# An antibody Fv against Oenococcus oeni orotidine 5'-phosphate decarboxylase

One lysine stood out at the binding site on orotidine 5'-phosphate decarboxylase, a HUMPS family protein from Oenococcus oeni. It sat on a helix where both chains of the starting antibody met it, with an acid, aromatic rings and hydrogen bonds.

Target sequence, possibly a single domain: MKLQAAIDRRSLQETIELAKKLDPIIDIVEIGTSAIKDFGFAALKNLKSEFHHAEILFDIKTNDEGDYEFKSGYKAGADILTVMGAMDLSTLKKTYQVSQDFHRDMFIDLMAMK

Starting Fv: VH: QVQLKQSGAELMKPGASVKISCKATGYTSKYSPIEWVKQRPGHGLEWIGEINMGLNKVNYNEKFKGKATLTADTSSNTAYMQLSSLTSEDSAVYYCARGGGGSSPKPAVDSAEFWGQGTSVTVSS VL: DIQLTQSPASLSASVGETVTITCRASGNIFDFVAWYQQKQGKSPQLLVYNEDILADGVPSRFSGSGSGTQYSLKINSLQPEDFGNYYCQHVFYEGYTFGGGTKLELK

Computed backbone of the complex, before any changes:
């Protein structure tokens, strides 16, 4: 069983500080969608190198541009990225291929599925 | 606009050390790394390393470990590179650079979108 | 460590010609390649990044392509301002290596 905690709606400095504090305590540190949109991958680049225990998840909820977003997210240090499950199969297949190429994980957000 | 302003040209003696600066202005984040690049006359570009001043983390090209030391002053948003034990091989133009970020829909995160004007270092024989 | 082999080292062409510069990596760089133009006495300028994305303000006559270990920069219908030096760079592995450069000269 893995323990996951989400960080969102805080300043960049607060987000980084809290992520580093959570690292030794939990299994997955999630950087929430609002944080990703507000800060961008440039500001979060290298955060993973400060981790010693947890995986980092960027909750990007990819809807479009799956190739760019997944490549950029994994390059920025994500262990896990998210994609919207309600999207067309081409986006899901593309994001899956990128996750396999990088040997990293993806989660599918089922919130909008029917 | 992001701008990177470097310190002026340096004329140095062999064996000395030099420290050059790169001040970032405009929209910048202390967590977005500043990169350093060397270009000798008539030669191509060499990546030296990068500094993330918010994390106080430096990554070096192995070739430049022991030659270059990257530091920063976060309060002034200024990155520094010190070159030690100078030789004629260190005579070059040195650039600081930074990736894109912020509001662009597809920013150039790892690629150098913004460049300083360069600092010429000349090591006399 | 990934090495980049850029070719040709020198290229002569006329205004209006189409040219292609290649960059070969010693290992897969997963499309994390950038291309720069440098005019004499000036800082490099980013042209293309992430294999095929044009930087802001770069004319559409520039295009990038490739995958895996082989990448190219194409310049359609050369203009007088396109002559200068061109460099590829990988930005995937640590030690973001540049190619050796290509000098594009007016024939």
């Amino acid at each position: 069983m893995k323990l996951q905690a989400a960080i969102d709606r805080r300043s960049l400095q607060e987000t980084i500080e809290l992520a580093k504090k959570l690292d030794p305590i939990i299994d997955i540190v999630e950087i929430g969608t609002s944080a990703i949109k507000d800060f961008g991958f440039a500001a979060l680049k290298n955060l993973k190198s400060e981790f010693h225990h947890a995986e980092i998840l960027f909750d990007i909820k990819t809807n479009d541009e799956g190739d760019y977003e997944f490549k950029s997210g994994y390059k920025a240090g994500a262990d896990i990225l998210t994609v919207m499950g309600a999207m067309d199969l081409s986006t899901l297949k593309k994001t899956y291929q990128v996750s396999q190429d990088f040997h990293r994980d993806m989660f599918i957000d089922l919130m909008a599925m029917k | 606009q992001v701008q990177l302003k470097q310190s002026g040209a340096e004329l140095m003696k062999p064996g000395a050390s030099v420290k050059i600066s790169c001040k970032a202005t405009g929209y910048t984040s202390k967590y977005s790394p500043i990169e350093w690049v060397k270009q000798r006359p008539g030669h191509g570009l060499e990546w030296i390393g990068e500094i993330n001043m918010g994390l106080n983390k430096v990554n070096y090209n192995e070739k430049f470990k022991g030659k270059a030391t990257l530091t920063a002053d976060t309060s002034s948003n200024t990155a520094y590179m010190q070159l030690s034990s100078l030789t004629s091989e260190d005579s070059a133009v040195y650039y600081c650079a930074r990736g894109g970020g912020g509001s662009s829909p597809k920013p150039a995160v790892d690629s150098a979108e913004f460049w300083g004007q360069g600092t010429s270092v000349t090591v006399s024989s | 460590d990934i090495q980049l082999t850029q070719s040709p080292a020198s290229l002569s062409a006329s205004v209006g010609e189409t040219v292609t510069i290649t960059c070969r990596a010693s290992g897969n760089i997963f499309d994390f390649v950038a291309w720069y133009q440098q005019k004499q006495g000036k800082s490099p300028q980013l042209l293309v990044y992430n294999e095929d994305i044009l930087a802001d303000g770069v004319p559409s006559r520039f295009s990038g392509s490739g995958s895996g270990t082989q990448y190219s920069l194409k310049i359609n219908s050369l203009q007088p301002e396109d002559f200068g030096n061109y460099y590829c760079q990988h930005v995937f592995y640590e030690g973001y290596t540049f190619g050796g450069g290509t000098k594009l000269e007016l024939k």

All structures here were computed, and every effect on binding reflects a model's judgment of the interface rather than a measurement.

H: and L: mark the antibody's heavy and light chains, each numbered sequentially, and residues without a prefix belong to the target. The lysine was K75, and two others, K45 and K71, also faced antibody acids. Each candidate was built on the template, meaning the best design so far, and compared with it.

## H:Y31->R and H:E50->L

What H:Y31->R and H:E50->L produced was much weaker predicted binding. In the template, H:Y31 of CDR-H1 lay against L12, Q13, I16 and A43, while H:E50 of CDR-H2 formed a salt bridge with K45. Putting a charge on a mostly nonpolar patch and removing a lysine's partner could both have hurt. The candidate had no reliable pose, so its new contacts were unknown.

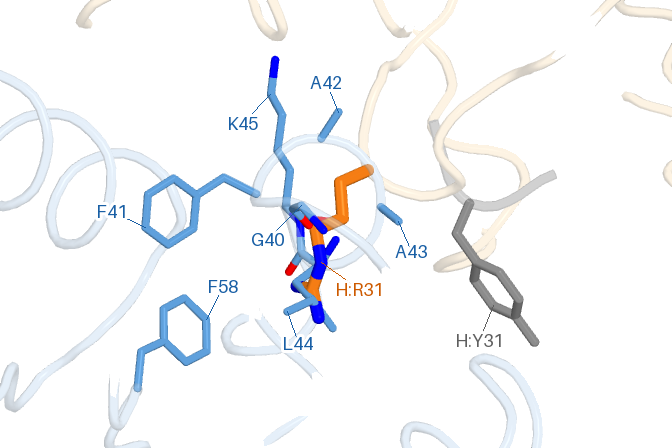
H:Y31->R near target A42, A43 and K45, overlaid on the template's pose, with the old side chain gray, the new one orange and target residues blue. These views use one predicted model apiece and draw its polar contacts as dashes; some don't hold up in repeat predictions, and the text doesn't count them.

## H:S32->V, H:L55->F and L:D31->S

Modeled together, H:S32->V, H:L55->F and L:D31->S appeared to impair binding. H:S32 had only grazed A42 and A43, H:L55 had rested on I16, N46 and E50, and L:D31 had paired with K71. Serine cannot supply that salt bridge, and phenylalanine may have fitted poorly, but the model could not place the antibody with confidence.

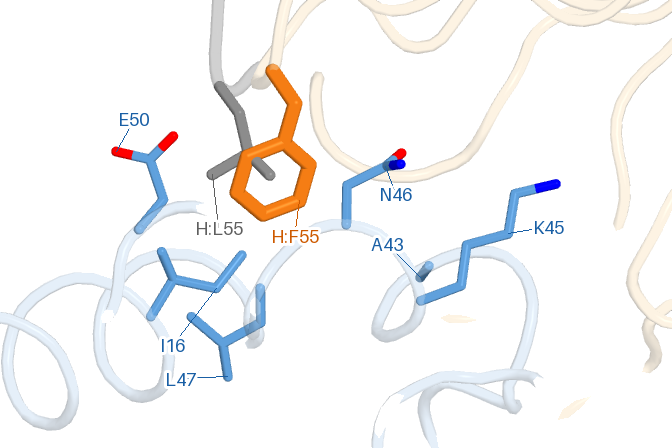
H:L55->F beside target I16, N46 and E50.

## H:G100->Y and H:V109->H

With H:G100->Y and H:V109->H, predicted binding deteriorated sharply against the template. Both positions were in CDR-H3, where the glycine brushed A42 and the valine packed against F41 and A42. Two added rings may have crowded the loop, though no dependable pose emerged to show it.

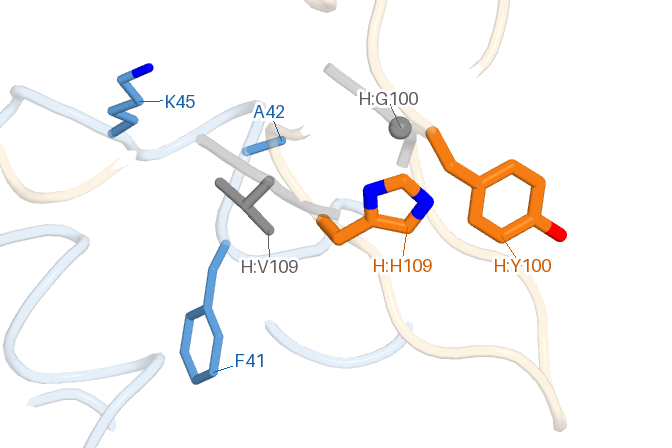
H:V109->H and H:G100->Y with target F41, A42 and K45.

## H:S32->N and L:Y96->R

H:S32->N and L:Y96->R yielded far weaker computed binding. The serine had been marginal, whereas L:Y96 in CDR-L3 had hydrogen-bonded to K45 and K75. An arginine between two lysines would be expected to repel them, although the binding mode was too uncertain to confirm this.

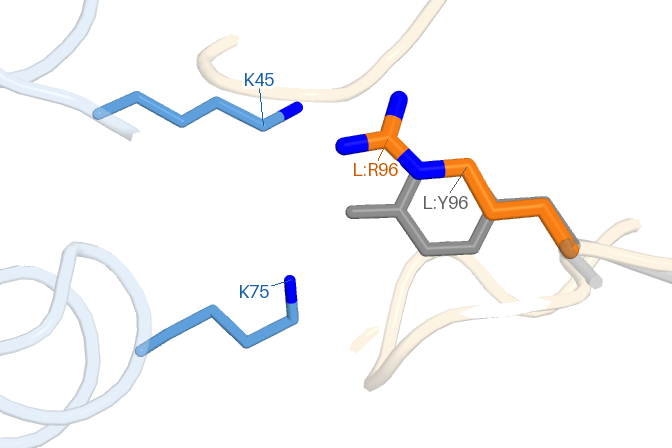
L:Y96->R near target K45 and K75, overlaid on the template's pose.

## H:V109->K and H:D110->A

In the model, H:V109->K with H:D110->A appeared to impair binding severely. The valine had covered F41 and A42, and H:D110 had formed salt bridges with K45 and K75. The pair made CDR-H3 more positive beside those lysines, a plausible cause, but gave no trustworthy pose.

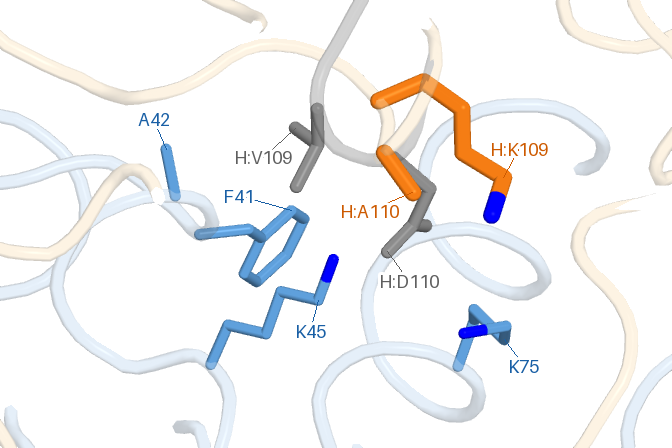
H:V109->K and H:D110->A near target F41, A42, K45 and K75, overlaid on the template's pose.

## H:Y31->D, H:G100->M and L:F92->G

After H:Y31->D, H:G100->M and L:F92->G, predicted binding fell far below the template's. The candidate gave up the ring over L12 and I16 and the ring against K75 and F102, while adding bulk near A42. Lost aromatic packing may have mattered, though the complex could not be modeled reliably.

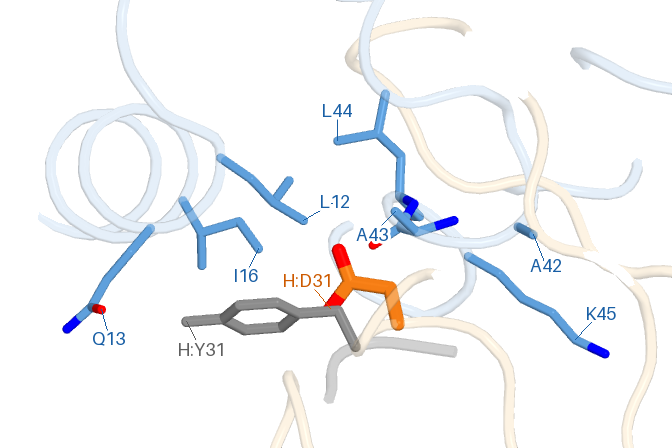
H:Y31->D near target L12, Q13, I16 and A43, overlaid on the template's pose.

## H:S32->T, H:P107->E and L:F92->L

The result of H:S32->T, H:P107->E and L:F92->L was weaker predicted binding. H:P107 had packed on Y68 and hydrogen-bonded to it through the backbone. Glutamate there would bring a charge close to the target's acidic E65 and E69, and leucine offers K75 and F102 less surface than phenylalanine. Without a firm pose, neither effect could be separated from the small change at H:S32.

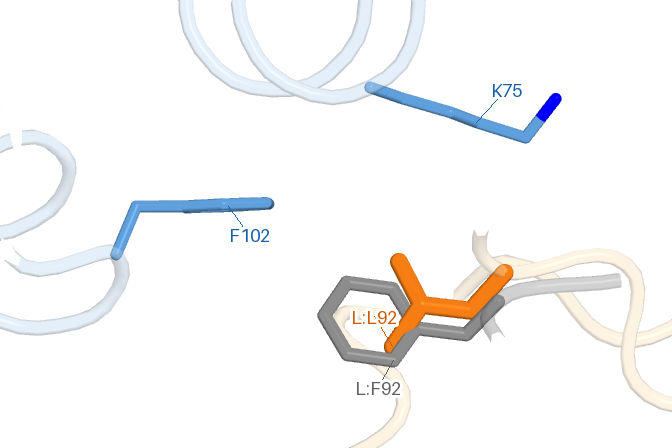
L:F92->L beside target K75 and F102.

## L:I53->N and L:Y96->H

When L:I53->N and L:Y96->H were modeled, they appeared to weaken binding greatly. L:I53 in CDR-L2 had given Y68 a nonpolar surface, which asparagine imitates poorly. Histidine is shorter than tyrosine and might not have reached K45 and K75. The antibody's placement was again unresolved.

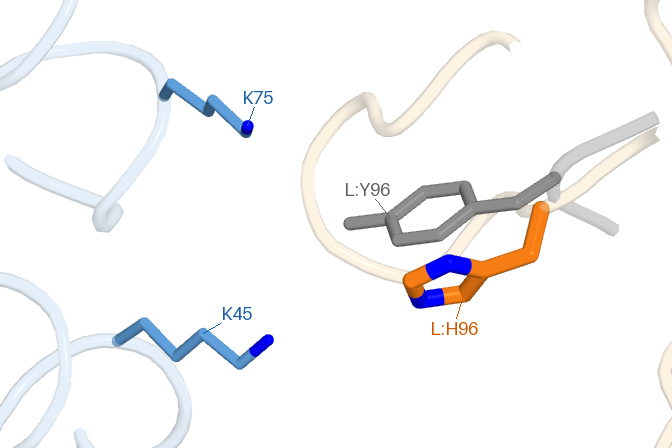
L:Y96->H beside target K45 and K75.

## H:E50->L and H:L55->M

With H:E50->L and H:L55->M in CDR-H2, computed binding dropped steeply. Methionine kept a nonpolar side chain at the position facing I16, but leucine could not pair with K45. The missing charge was a reasonable suspect, although it was not tested alone and no convincing pose was found.

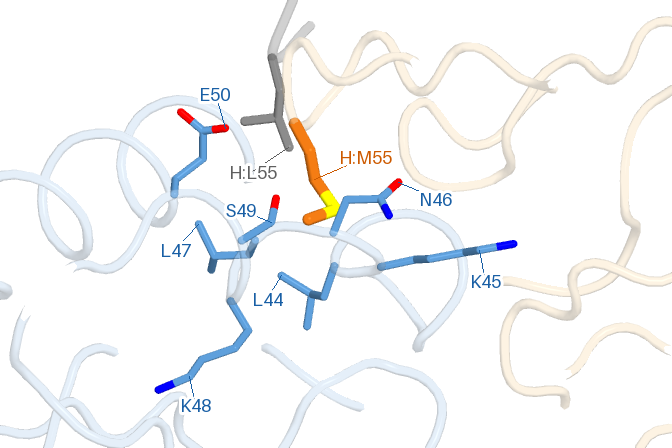
H:L55->M near target N46, S49 and E50, overlaid on the template's pose.

## H:S29->Y, H:Y31->Q and L:F32->Q

What came of H:S29->Y, H:Y31->Q and L:F32->Q was much weaker predicted binding. A ring was added where serine had scarcely reached L12 and A43, while two well-seated rings were removed: H:Y31 on the L12 patch and L:F32 against K71, K75 and F102. Glutamine probably covered those surfaces less well, but the new contacts could not be determined.

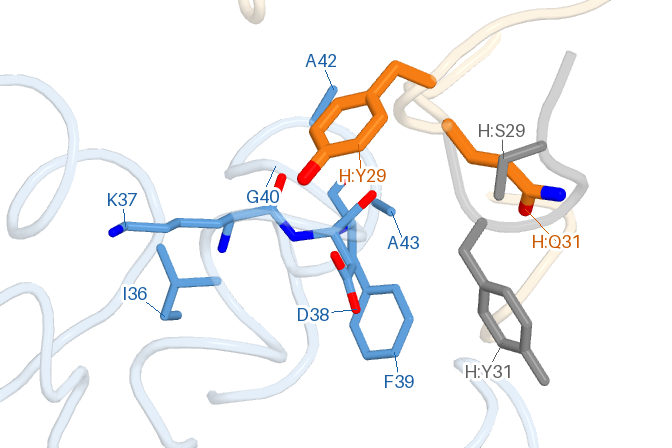
H:Y31->Q and H:S29->Y near target K37, G40, A42 and A43, overlaid on the template's pose.

## H:E50->D, H:D110->E and L:F92->L

The modeled combination of H:E50->D, H:D110->E and L:F92->L appeared to damage binding badly. Both acids facing K45 kept their charge but changed length, and the ring on K75 and F102 was lost. Salt bridges depend on reach as well as charge, which may explain the result. No reliable pose was available, and the starting design remained the template.

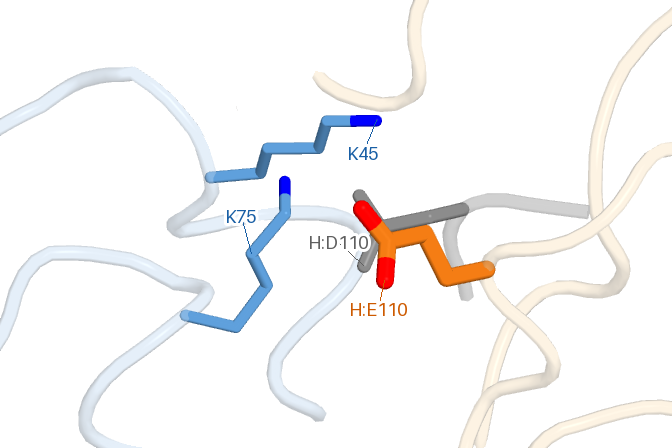
H:D110->E beside target K45 and K75.

## H:P107->I and H:A108->L

With H:P107->I and H:A108->L, predicted binding improved greatly over the template. H:A108 had made no lasting contact. Leucine settled among F41, A42, S72, K75 and A76, and its backbone hydrogen-bonded to S72. Isoleucine lost proline's backbone bond to Y68 but packed on both Y68 and E69.

The pose shifted as well. H:P105 now lay on K37 and made a backbone-to-backbone hydrogen bond with F41, while H:K106 left E65 for the backbone of I60. The salt bridge from H:E50 to K45 disappeared, so it was dispensable in this pose. Filling the largely nonpolar space between helices was a likely source of the gain, though the replacements were not tested separately. Both were carried into the new template.

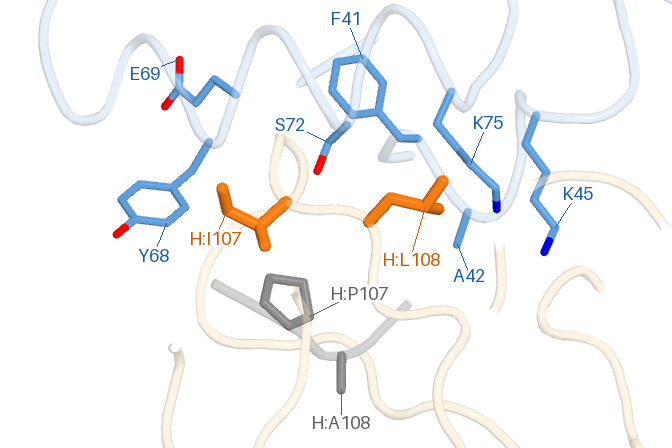
H:A108->L and H:P107->I among target F41, A42, Y68, E69, S72 and K75, with the old binder overlaid on the new pose.

## H:P33->Y, H:K106->F and H:V109->D

H:P33->Y, H:K106->F and H:V109->D gave tighter predicted binding. Tyrosine kept proline's packing on K45 and added a hydrogen bond to N46. Phenylalanine gave up the bond to the I60 backbone but extended the packing from I60 and E69 to I36 and K37, a surface with enough hydrocarbon to suit a ring. Position H:109 had no stable contact before or after.

Elsewhere, H:E50 regained K45, and H:L55 moved from N46 onto L12 and I16. The credit could not be divided, and all three replacements entered the template.

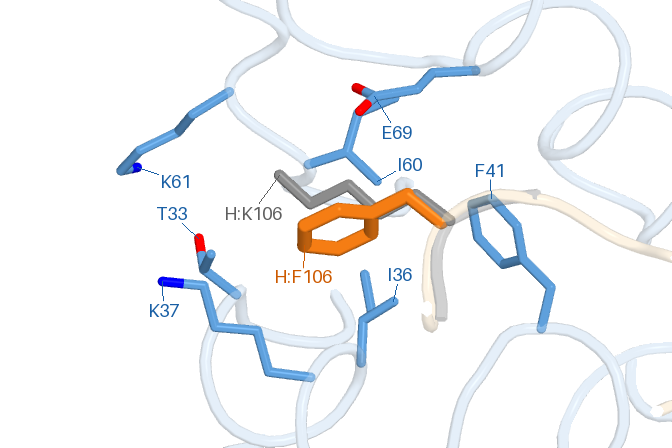
H:K106->F among target I36, K37, I60 and E69.

## H:Y33->R, H:E50->L and H:L55->Q

As modeled, H:Y33->R, H:E50->L and H:L55->Q appeared to impair binding heavily. Arginine lost K45 and N46 and only skimmed A42, leucine found no steady partner, and glutamine kept just a trace of contact with L12. H:Y31 also left L12 and A43, and H:D110 lost its salt bridge to K75. New packing of L:Y49 on Y68 evidently did not offset this loosening of the heavy chain.

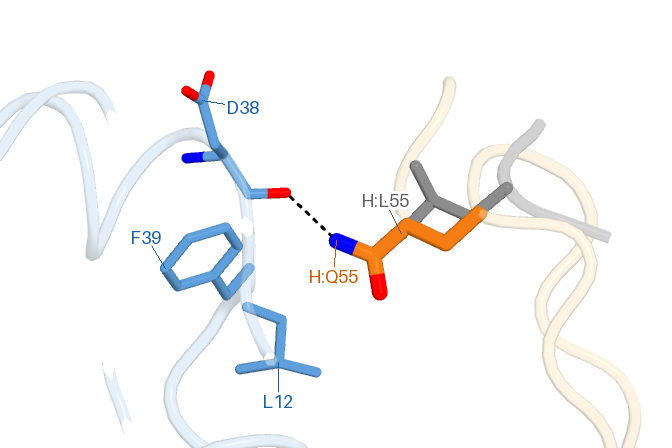
H:L55->Q near target L12, D38 and F39, with the old binder overlaid on the new pose.

## H:F106->V, H:L108->Y and H:D110->Q

Under H:F106->V, H:L108->Y and H:D110->Q, predicted binding declined sharply. Valine kept I60 and E69 and touched F41, but lost I36 and K37. Tyrosine retained leucine's contacts and added hydrogen bonds to K45 and K75. Glutamine reduced the salt bridges with those lysines to a hydrogen bond with K75.

CDR-H1 also rearranged, with H:Y31 moving from L12 and A43 toward K37 and G40, and H:Y33 coming off K45. The tyrosine's extra bonds apparently could not make up for these losses.

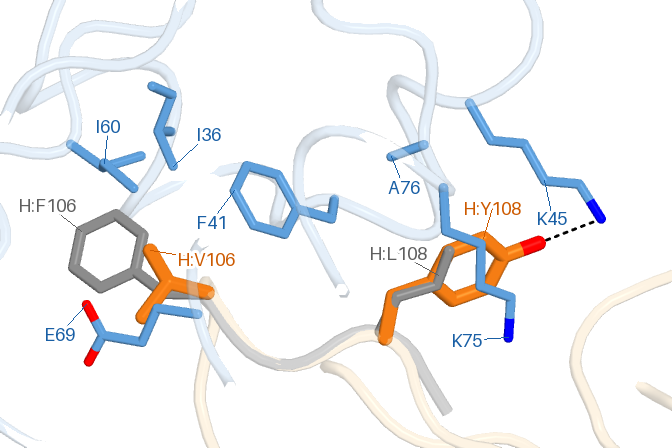
H:L108->Y and H:F106->V among target F41, K45, I60, E69 and K75.

## L:D31->G, L:D52->K and L:V91->D

What L:D31->G, L:D52->K and L:V91->D produced was weaker predicted binding. Glycine abandoned the salt bridge with K71, and lysine kept the hydrogen bond to Y68 without the packing. L:D91 preserved the backbone bond to K75 and added a salt bridge, yet L:F92 came off that lysine, H:E50 lost K45 and H:L55 lost L12. The new charge pair seemed too little to repay the contacts given up.

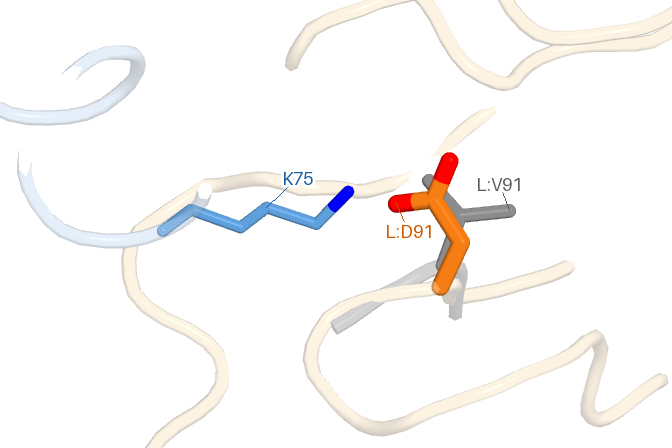
L:V91->D beside target K75.

## H:D110->W and L:V91->E

In the model, H:D110->W and L:V91->E appeared to weaken binding markedly. Tryptophan packed on K45, K75 and A76 but could not neutralize the lysines. Glutamate formed a salt bridge with K45 while losing the backbone bond to K75. The links from H:Y33 to N46, L:D31 to K71 and L:Y96 to K75 also broke, despite new contacts with A42, F41 and F102. Bulk and a relocated acid seemed a poor substitute for the aspartate.

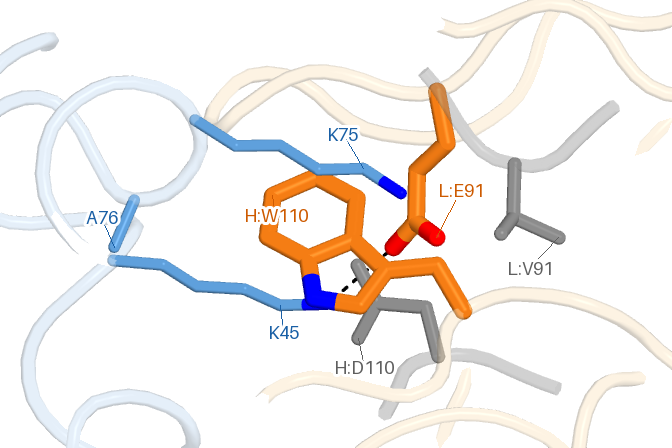
H:D110->W and L:V91->E with target K45, K75 and A76.

## The best design and what the predictions favored

The best design carried H:P33->Y, H:K106->F, H:P107->I, H:A108->L and H:V109->D. Its predicted binding was far better than the starting design's, and its interface was modeled with moderate confidence.

Final Fv: VH: QVQLKQSGAELMKPGASVKISCKATGYTSKYSYIEWVKQRPGHGLEWIGEINMGLNKVNYNEKFKGKATLTADTSSNTAYMQLSSLTSEDSAVYYCARGGGGSSPFILDDSAEFWGQGTSVTVSS VL: DIQLTQSPASLSASVGETVTITCRASGNIFDFVAWYQQKQGKSPQLLVYNEDILADGVPSRFSGSGSGTQYSLKINSLQPEDFGNYYCQHVFYEGYTFGGGTKLELK

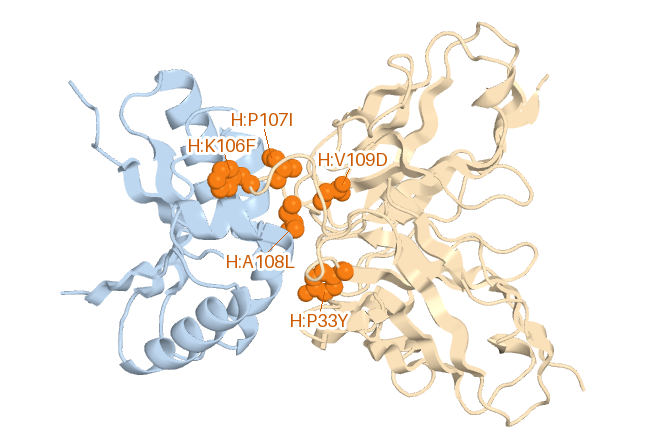
The whole final complex, with the target pale blue, the binder pale orange and side chains that differ from the start as orange spheres.

The predictions favored a hydrophobic stretch of CDR-H3: an aromatic at H:106 against I36, K37 and I60, isoleucine at H:107 on Y68 and E69, and leucine at H:108 between F41 and A76. Around it, they favored acids facing the lysines, with H:D110 at K45 and K75, H:E50 at K45 and L:D31 at K71. Tyrosines at H:33 and L:96 supplied hydrogen bonds to N46 and K75. Rings or nonpolar side chains completed the rim, with H:Y31 and H:L55 on the L12 patch, L:I53 on Y68, and L:F30, L:F32 and L:F92 along K71, K75 and F102.

The predictions disfavored candidates that put positive charge near K45 and K75, removed or resized H:D110, or traded the rim's packing residues for polar or smaller ones. Because replacements always came in groups, these preferences were inferred from combinations rather than established for any single position.